User: The target is a bacterial protein with a cytochrome c domain.

Target sequence: MRWLVVVWLMGWGLMQAQVAWADPQVPVMNPFSGDKRAIREGRSSYRNFCSNCHGGKADGRGERGQGANLRKFKKGFQKYVKIVKEGREVKGRIQNMPAWGKVLPEDEIFKIGAYLETLAKEGANWGEASRK

Starting minibinder, 67 residues: EEEERRRRREVEEFLRLLGRILARAERRKREISEEDLLEFMRSYFGDAAKSPDFEEEMRRYIERLLR

In silico complex, binder last:
Amino acid sequence: MRWLVVVWLMGWGLMQAQVAWADPQVPVMNPFSGDKRAIREGRSSYRNFCSNCHGGKADGRGERGQGANLRKFKKGFQKYVKIVKEGREVKGRIQNMPAWGKVLPEDEIFKIGAYLETLAKEGANWGEASRK
Amino acid sequence: EEEERRRRREVEEFLRLLGRILARAERRKREISEEDLLEFMRSYFGDAAKSPDFEEEMRRYIERLLR
């Protein structure tokens, strides 16, 4: 009887630890993936805000500078959202990847991702991040 | 000299980008606070935004765009 109580407390504690590392606000998979209207809207937003650095084909060959080649993006959807929202410092350049979360709503960022997913080359990953 | 001319061109490009951002927000009936625009500017320019004169100049431009 006493060991059943110990097992109950240990199981309860493990459940709390698992919840602490979850991020429930950003889905593992893009909710707009394959949605034709969302993809069309994402294309418009991409061309308006992103193509100058990442290129009209999202291949990293922008007119004002070189951004990453997004056709080869492989870090998963949640990482895509984090990078776009928070930005990334780019050494040796006047301009960085800015923190788009300050000026674009989350659904627009997701729709841009849905569009970029349609451009993915072999080896890209827009789903769950690799464990290793 | 040349660095100042390059910085001025980059500022102009940034202000055009802000214009597109604000036009999109207006069409969607969404407001963006001045503070969020300043934070976006700081993330865009990084170390260059640390100059007090540069930040004050950018604040004035942003305030004009919000009118």

Where does the binder sit?

Reply: Its site includes a hydrophobic patch formed by target F49, P98, W100 and V103, the loop around I94 to N96, and the charged R64, K102 and E108. All structures and binding effects discussed here are computed, not measured. Each candidate is compared with the baseline, the best design so far.

User: What does F40L+Y44F do to the starting design?

Reply: It is predicted to bind far worse. Binder F40 rests against target P98, A99, W100 and V103, and the smaller leucine loses A99. Binder position 44 keeps its contacts without the hydroxyl, though either edit could contribute.

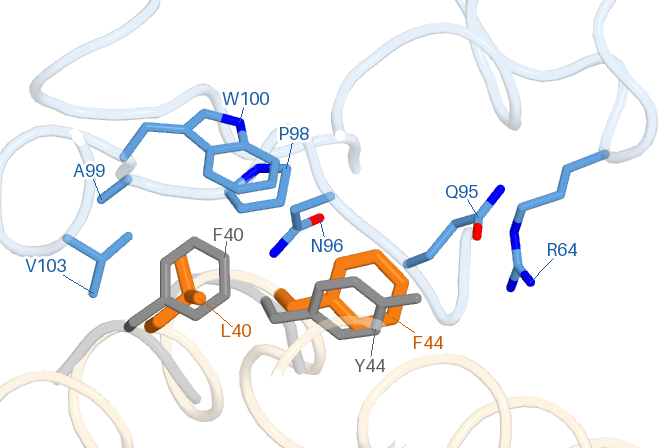
F40L+Y44F near target P98, A99 and W100, with old side chains gray, new ones orange and target residues blue. Dashes in these pictures mark polar contacts in a single prediction; a bond that most other predictions lack is treated as absent in the text.

User: And R20Y+F40N?

Reply: This candidate scores far below the baseline. Binder Y20 trades a hydrogen bond to the target N48 backbone for packing against N48 and F49. Binder N40 bonds to the target A99 backbone but leaves P98 and W100, probably a poor exchange on a hydrophobic surface.

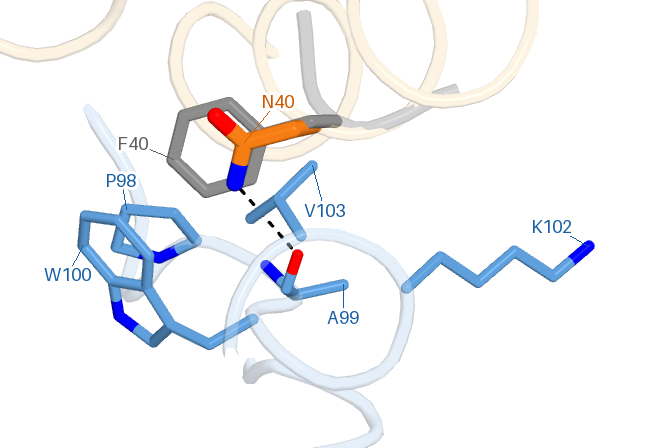
F40N beside target P98, A99, W100 and V103.

User: How about E13F+I21V?

Reply: It scores about level, so the baseline stays. Binder F13 gives up a salt bridge to target R64 but lies against R64 and N52, while the shorter V21 loses target W100. A gain and a loss may cancel.

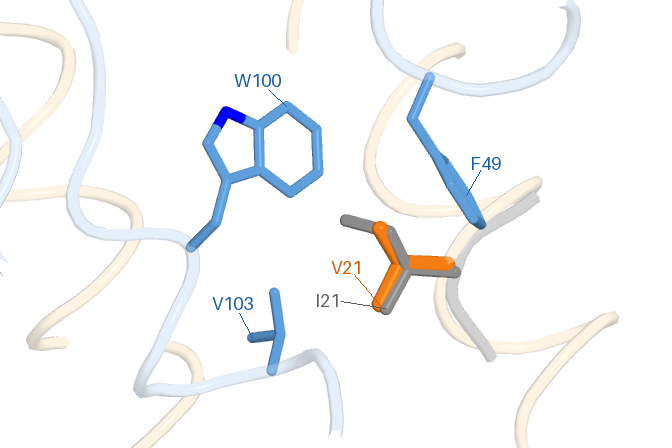
I21V with target F49, W100 and V103.

User: What happens with R30F+S43Y?

Reply: The modelled interface deteriorates. Binder F30 spreads along target K102 to P105, but lacks arginine's hydrogen bond to the V103 backbone. Binder S43 nestles against target P98 and bonds to the A99 backbone; tyrosine, perhaps too bulky there, meets G87 and R88 instead.

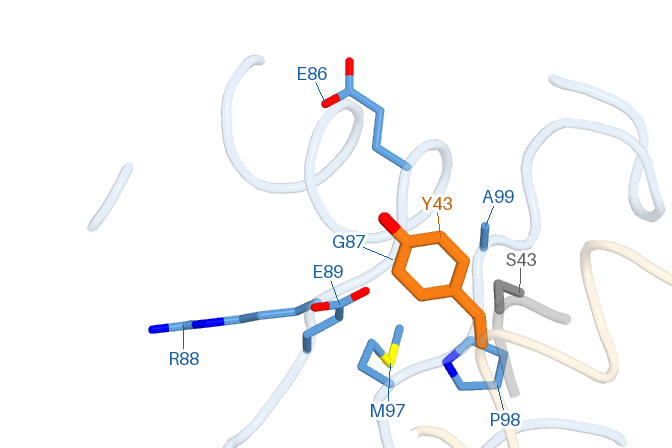
S43Y among target G87, R88, P98 and A99.

User: What about R30Q+Y44I?

Reply: The pair is expected to hurt. Binder Q30 retains the bond to the target V103 backbone, and I44 still meets target Q95, N96 and P98. These contacts don't explain the drop.

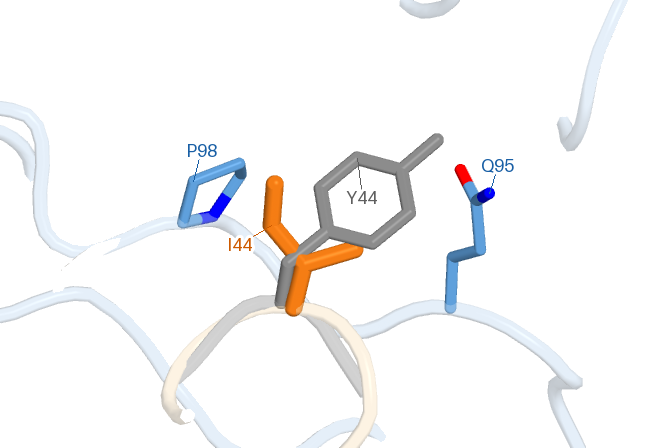
Y44I next to target Q95 and P98.

User: How does R24P+D36F+F45Y fare?

Reply: It scores far below the baseline, and the binder cannot be placed reliably. In the baseline, binder R24 engages target S45, F49 and E108. Proline lacks that reach and may distort the first helix, but its effect isn't isolated.

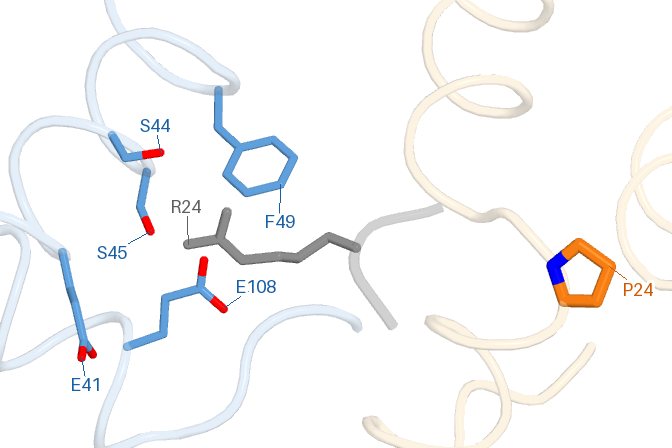
R24P laid onto the earlier design's pose, near target S45, F49 and E108.

User: And I21E+R24V+S43P?

Reply: Predicted binding is far worse, with no dependable arrangement to inspect. Plausible causes are a charge at binder position 21, which faced target F49, W100 and V103, and a proline in the binder's second helix.

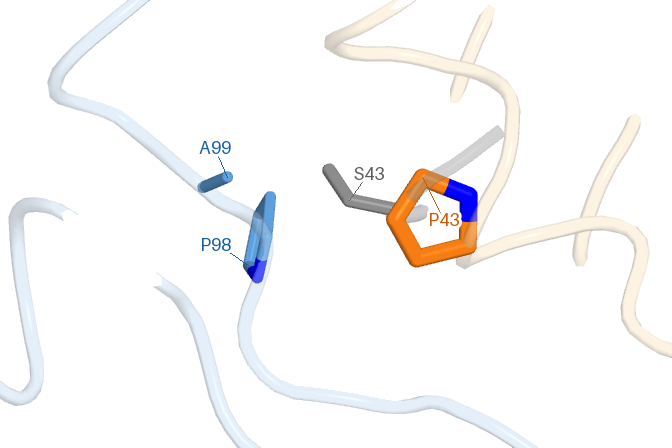
S43P with target P98 and A99.

User: What does I21V+Y44F give?

Reply: It scores below the baseline. Binder V21 again falls short of target W100, while F44 preserves tyrosine's contacts. Thinner packing may matter, although the earlier valine candidate scored level, so the missing hydroxyl is also a suspect.

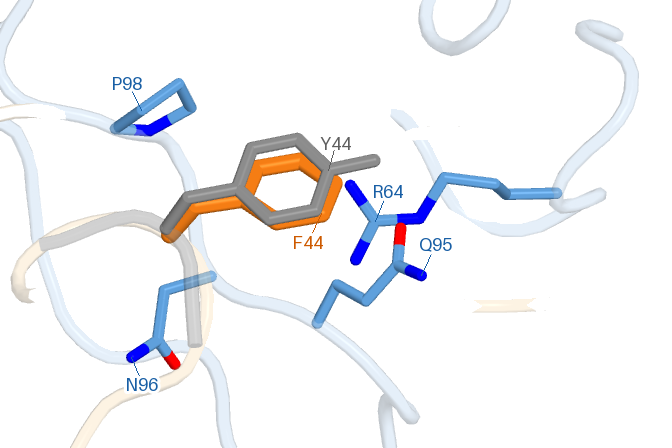
Y44F near target Q95, N96 and P98.

User: What about I21Q+R30K+G46F?

Reply: These edits are expected to hurt greatly, and the binder's placement becomes uncertain. Glutamine brings a polar group to the hydrophobic patch, and replacing glycine may strain the binder's loop, but no reliable contacts support either idea.

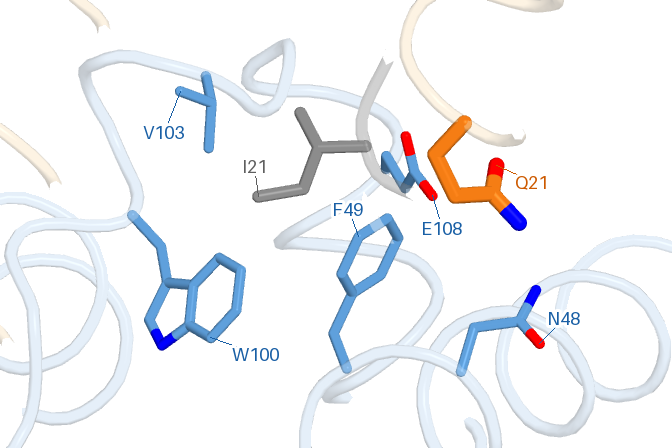
I21Q with target F49, W100 and V103.

User: And F40V+F45M+G46V?

Reply: The modelled interface deteriorates sharply. Binder V40 reaches only target V103, abandoning P98, A99 and W100. In the binder's loop, M45 finds no lasting partner and V46 merely grazes the target, so little appears to offset the lost ring.

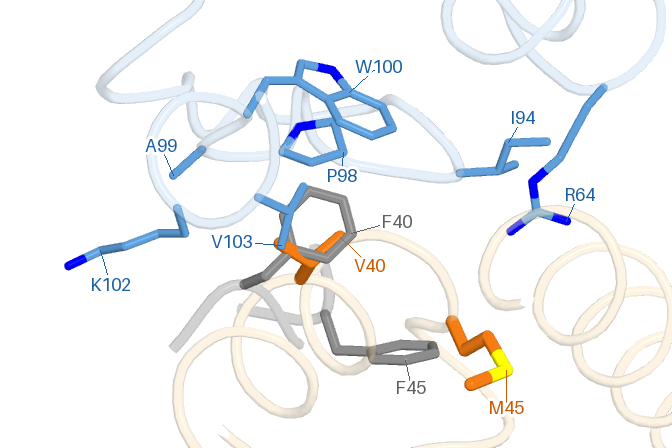
F40V+F45M near target I94, P98, W100 and V103.

User: How does R24N+D36S+A48V fare?

Reply: It is predicted to bind better and becomes the baseline. Binder N24 stays against target F49, replaces the E108 salt bridge with a hydrogen bond, and loses the bond to target S45. Binder S36 eases away from target K102, and V48 has no consistent contact. The gain has no evident explanation in these contacts, and no single edit can claim it.

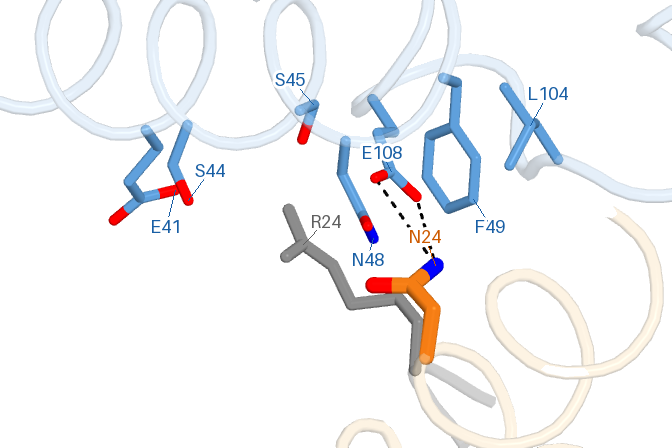
R24N among target S45, F49 and E108.

User: From there, what does I21L+I32E do?

Reply: It scores far below the new baseline. Binder L21 misses target W100 despite matching isoleucine in size. Binder E32 only brushes target V103, where I32 sat closely, and a carboxylate probably suits that nonpolar neighbour poorly.

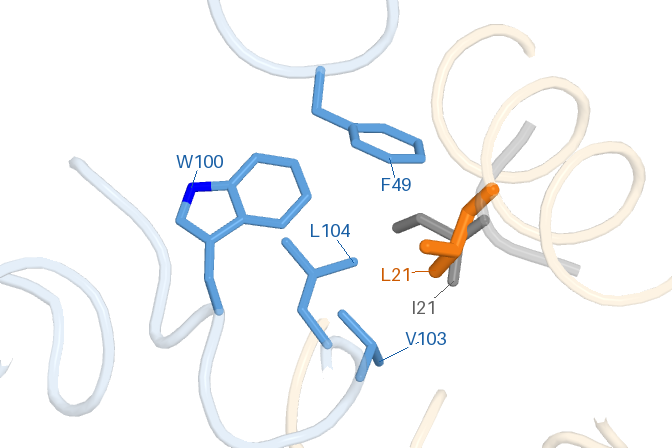
I21L beside target F49, W100 and V103.

User: And E10S+F45S?

Reply: This candidate is predicted to bind worse. Binder E10's salt bridge to target R64 disappears, and both edited positions lose their packing against target I94. New backbone hydrogen bonds from the binder's loop apparently don't compensate.

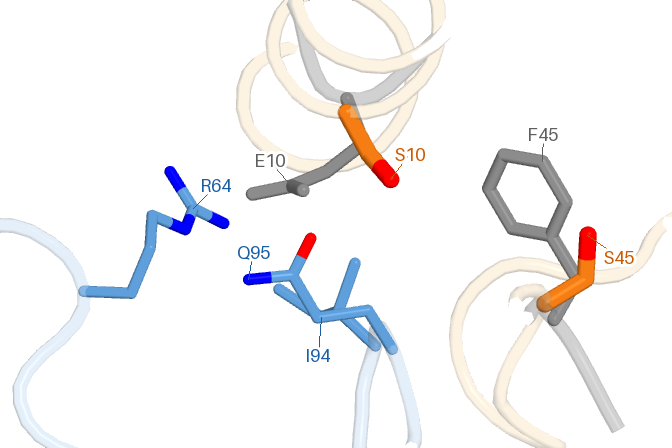
E10S+F45S near target R64, I94 and Q95.

User: What about E10A+I32L?

Reply: The modelled interface improves, and both edits carry forward. Binder A10 leaves target R64 and I94 for Q95, while L32 maintains hydrophobic contact with target V103. Binder E13 gains a hydrogen bond to target Q95, and binder G46 a backbone bond to target I94. Alanine may also steady the helix, though the credit can't be divided.

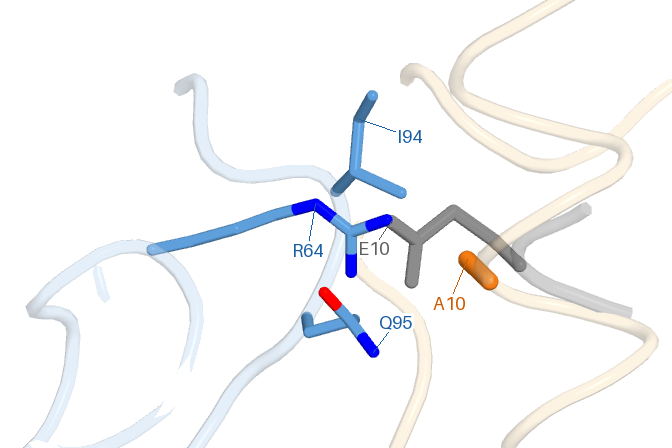
E10A with target R64, I94 and Q95.

User: How does I21V+Y44F+D47E compare?

Reply: It scores below the updated baseline. Binder Y44 now has a hydrogen bond to target Q95, which phenylalanine loses. Binder V21 drops target W100, and E47 leaves a negative charge near target E89, just as aspartate does.

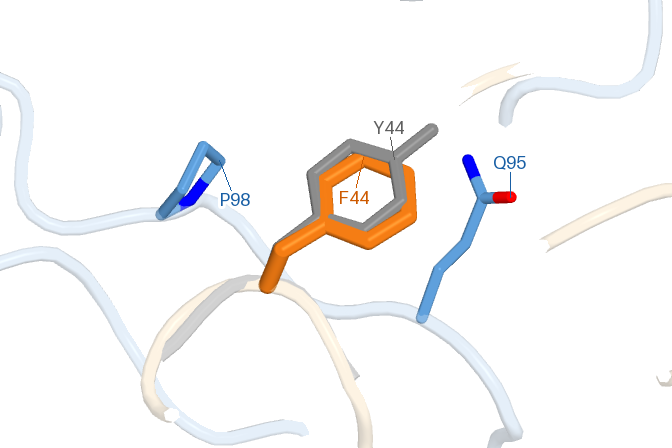
Y44F beside target Q95 and P98.

User: And R30L+E39D?

Reply: Predicted binding is essentially unchanged, and the baseline stays. Binder L30 keeps target P105 but loses the V103 backbone bond, while D39 preserves the salt bridge to target K102. Charge may matter more than length at position 39.

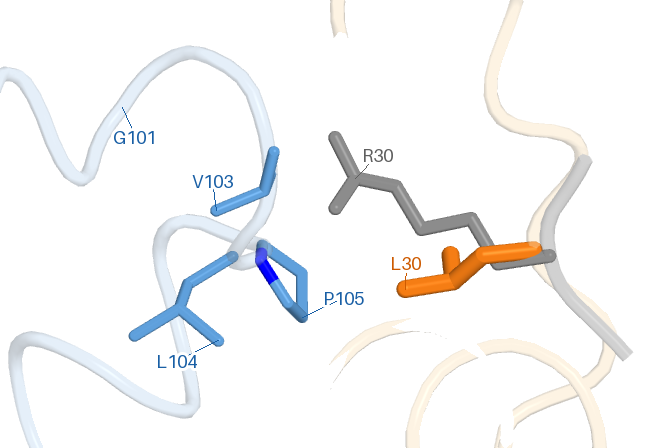
R30L near target V103 and P105.

User: What happens with R27Y+F40A+F45G?

Reply: The candidate is predicted to bind much worse. Binder A40 retains only target V103, Y27 has no stable contact, and binder G46 loses its backbone bond to target I94. Uncovering the hydrophobic patch is a likely cause, possibly compounded by a looser loop.

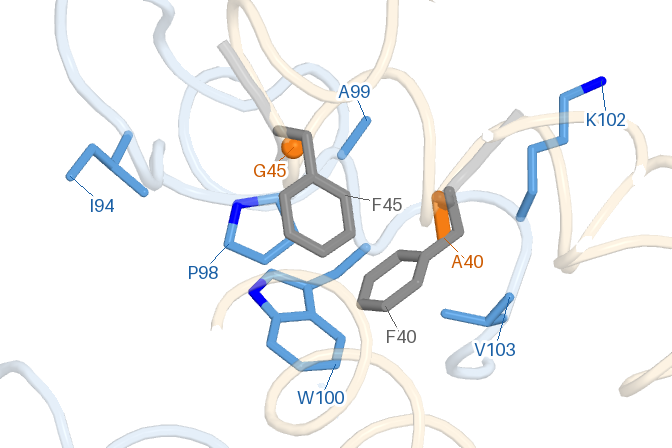
F40A+F45G with target I94, P98, W100 and V103.

User: What about R20Y+E39W?

Reply: The modelled interface deteriorates. Binder Y20 lies against target N48 and F49 without arginine's backbone hydrogen bond. Binder W39 touches target K102 but cannot pair with its charge, and binder E13 loses its salt bridge to target R64. Aromatic bulk seems a poor substitute for these polar links.

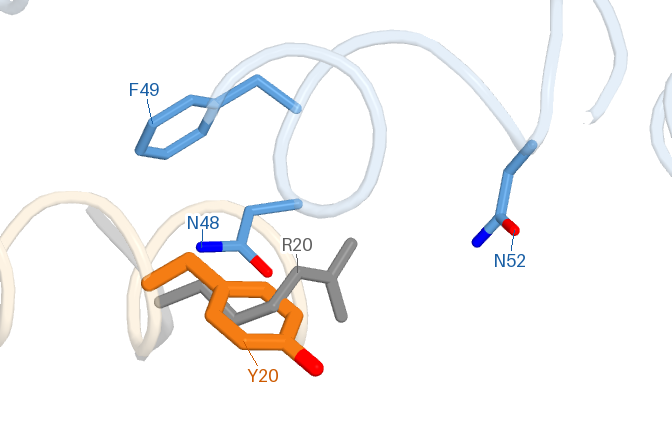
R20Y beside target N48, F49 and N52.

User: And L17I+Y44F?

Reply: These edits are expected to hurt. Binder L17 spans target F49 and W100, whereas isoleucine, branching closer to the backbone, reaches only W100. Binder F44 again forfeits the hydrogen bond to target Q95, so either loss could matter.

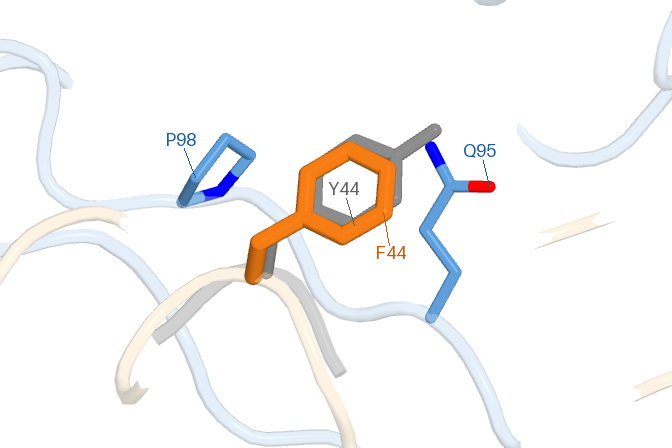
Y44F with target Q95 and P98.

User: Which design is best overall?

Reply: The one carrying E10A+R24N+I32L+D36S+A48V, which is predicted to bind better than the start and has a confidently modelled interface.

Final sequence: EEEERRRRRAVEEFLRLLGRILANAERRKRELSEESLLEFMRSYFGDVAKSPDFEEEMRRYIERLLR

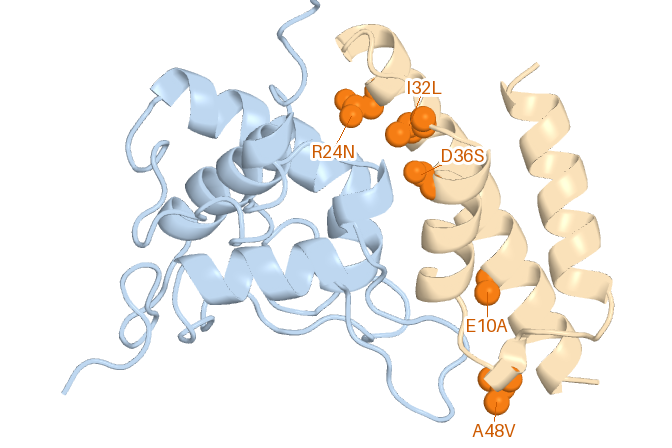
The whole final complex, target pale blue and binder pale orange, with side chains that differ from the start as orange spheres.

User: What does this target want from a binder?

Reply: The predictions favor a closely fitted hydrophobic centre: binder L17 and I21 against target F49 and W100, the ring of binder F40 across target P98, A99, W100 and V103, and leucine or isoleucine at binder position 32 beside target V103. Along the target's loop, they favor a small hydrogen-bonding serine at binder position 43 and tyrosine at 44, whose ring packs while its hydroxyl can reach target Q95.

Around that centre they favor polar partners: binder E13 for target R64, R20 for the target N48 backbone, N24 for target E108, and an acidic residue at 39 for target K102. Alanine is accommodated at binder position 10.

They disfavor shrinking binder F40, replacing Y44, putting polar or charged groups at 21 or 32, and placing proline in the helices. Because every candidate combines edits, these preferences are inferences, best supported at positions 40 and 44, where the same pattern recurs.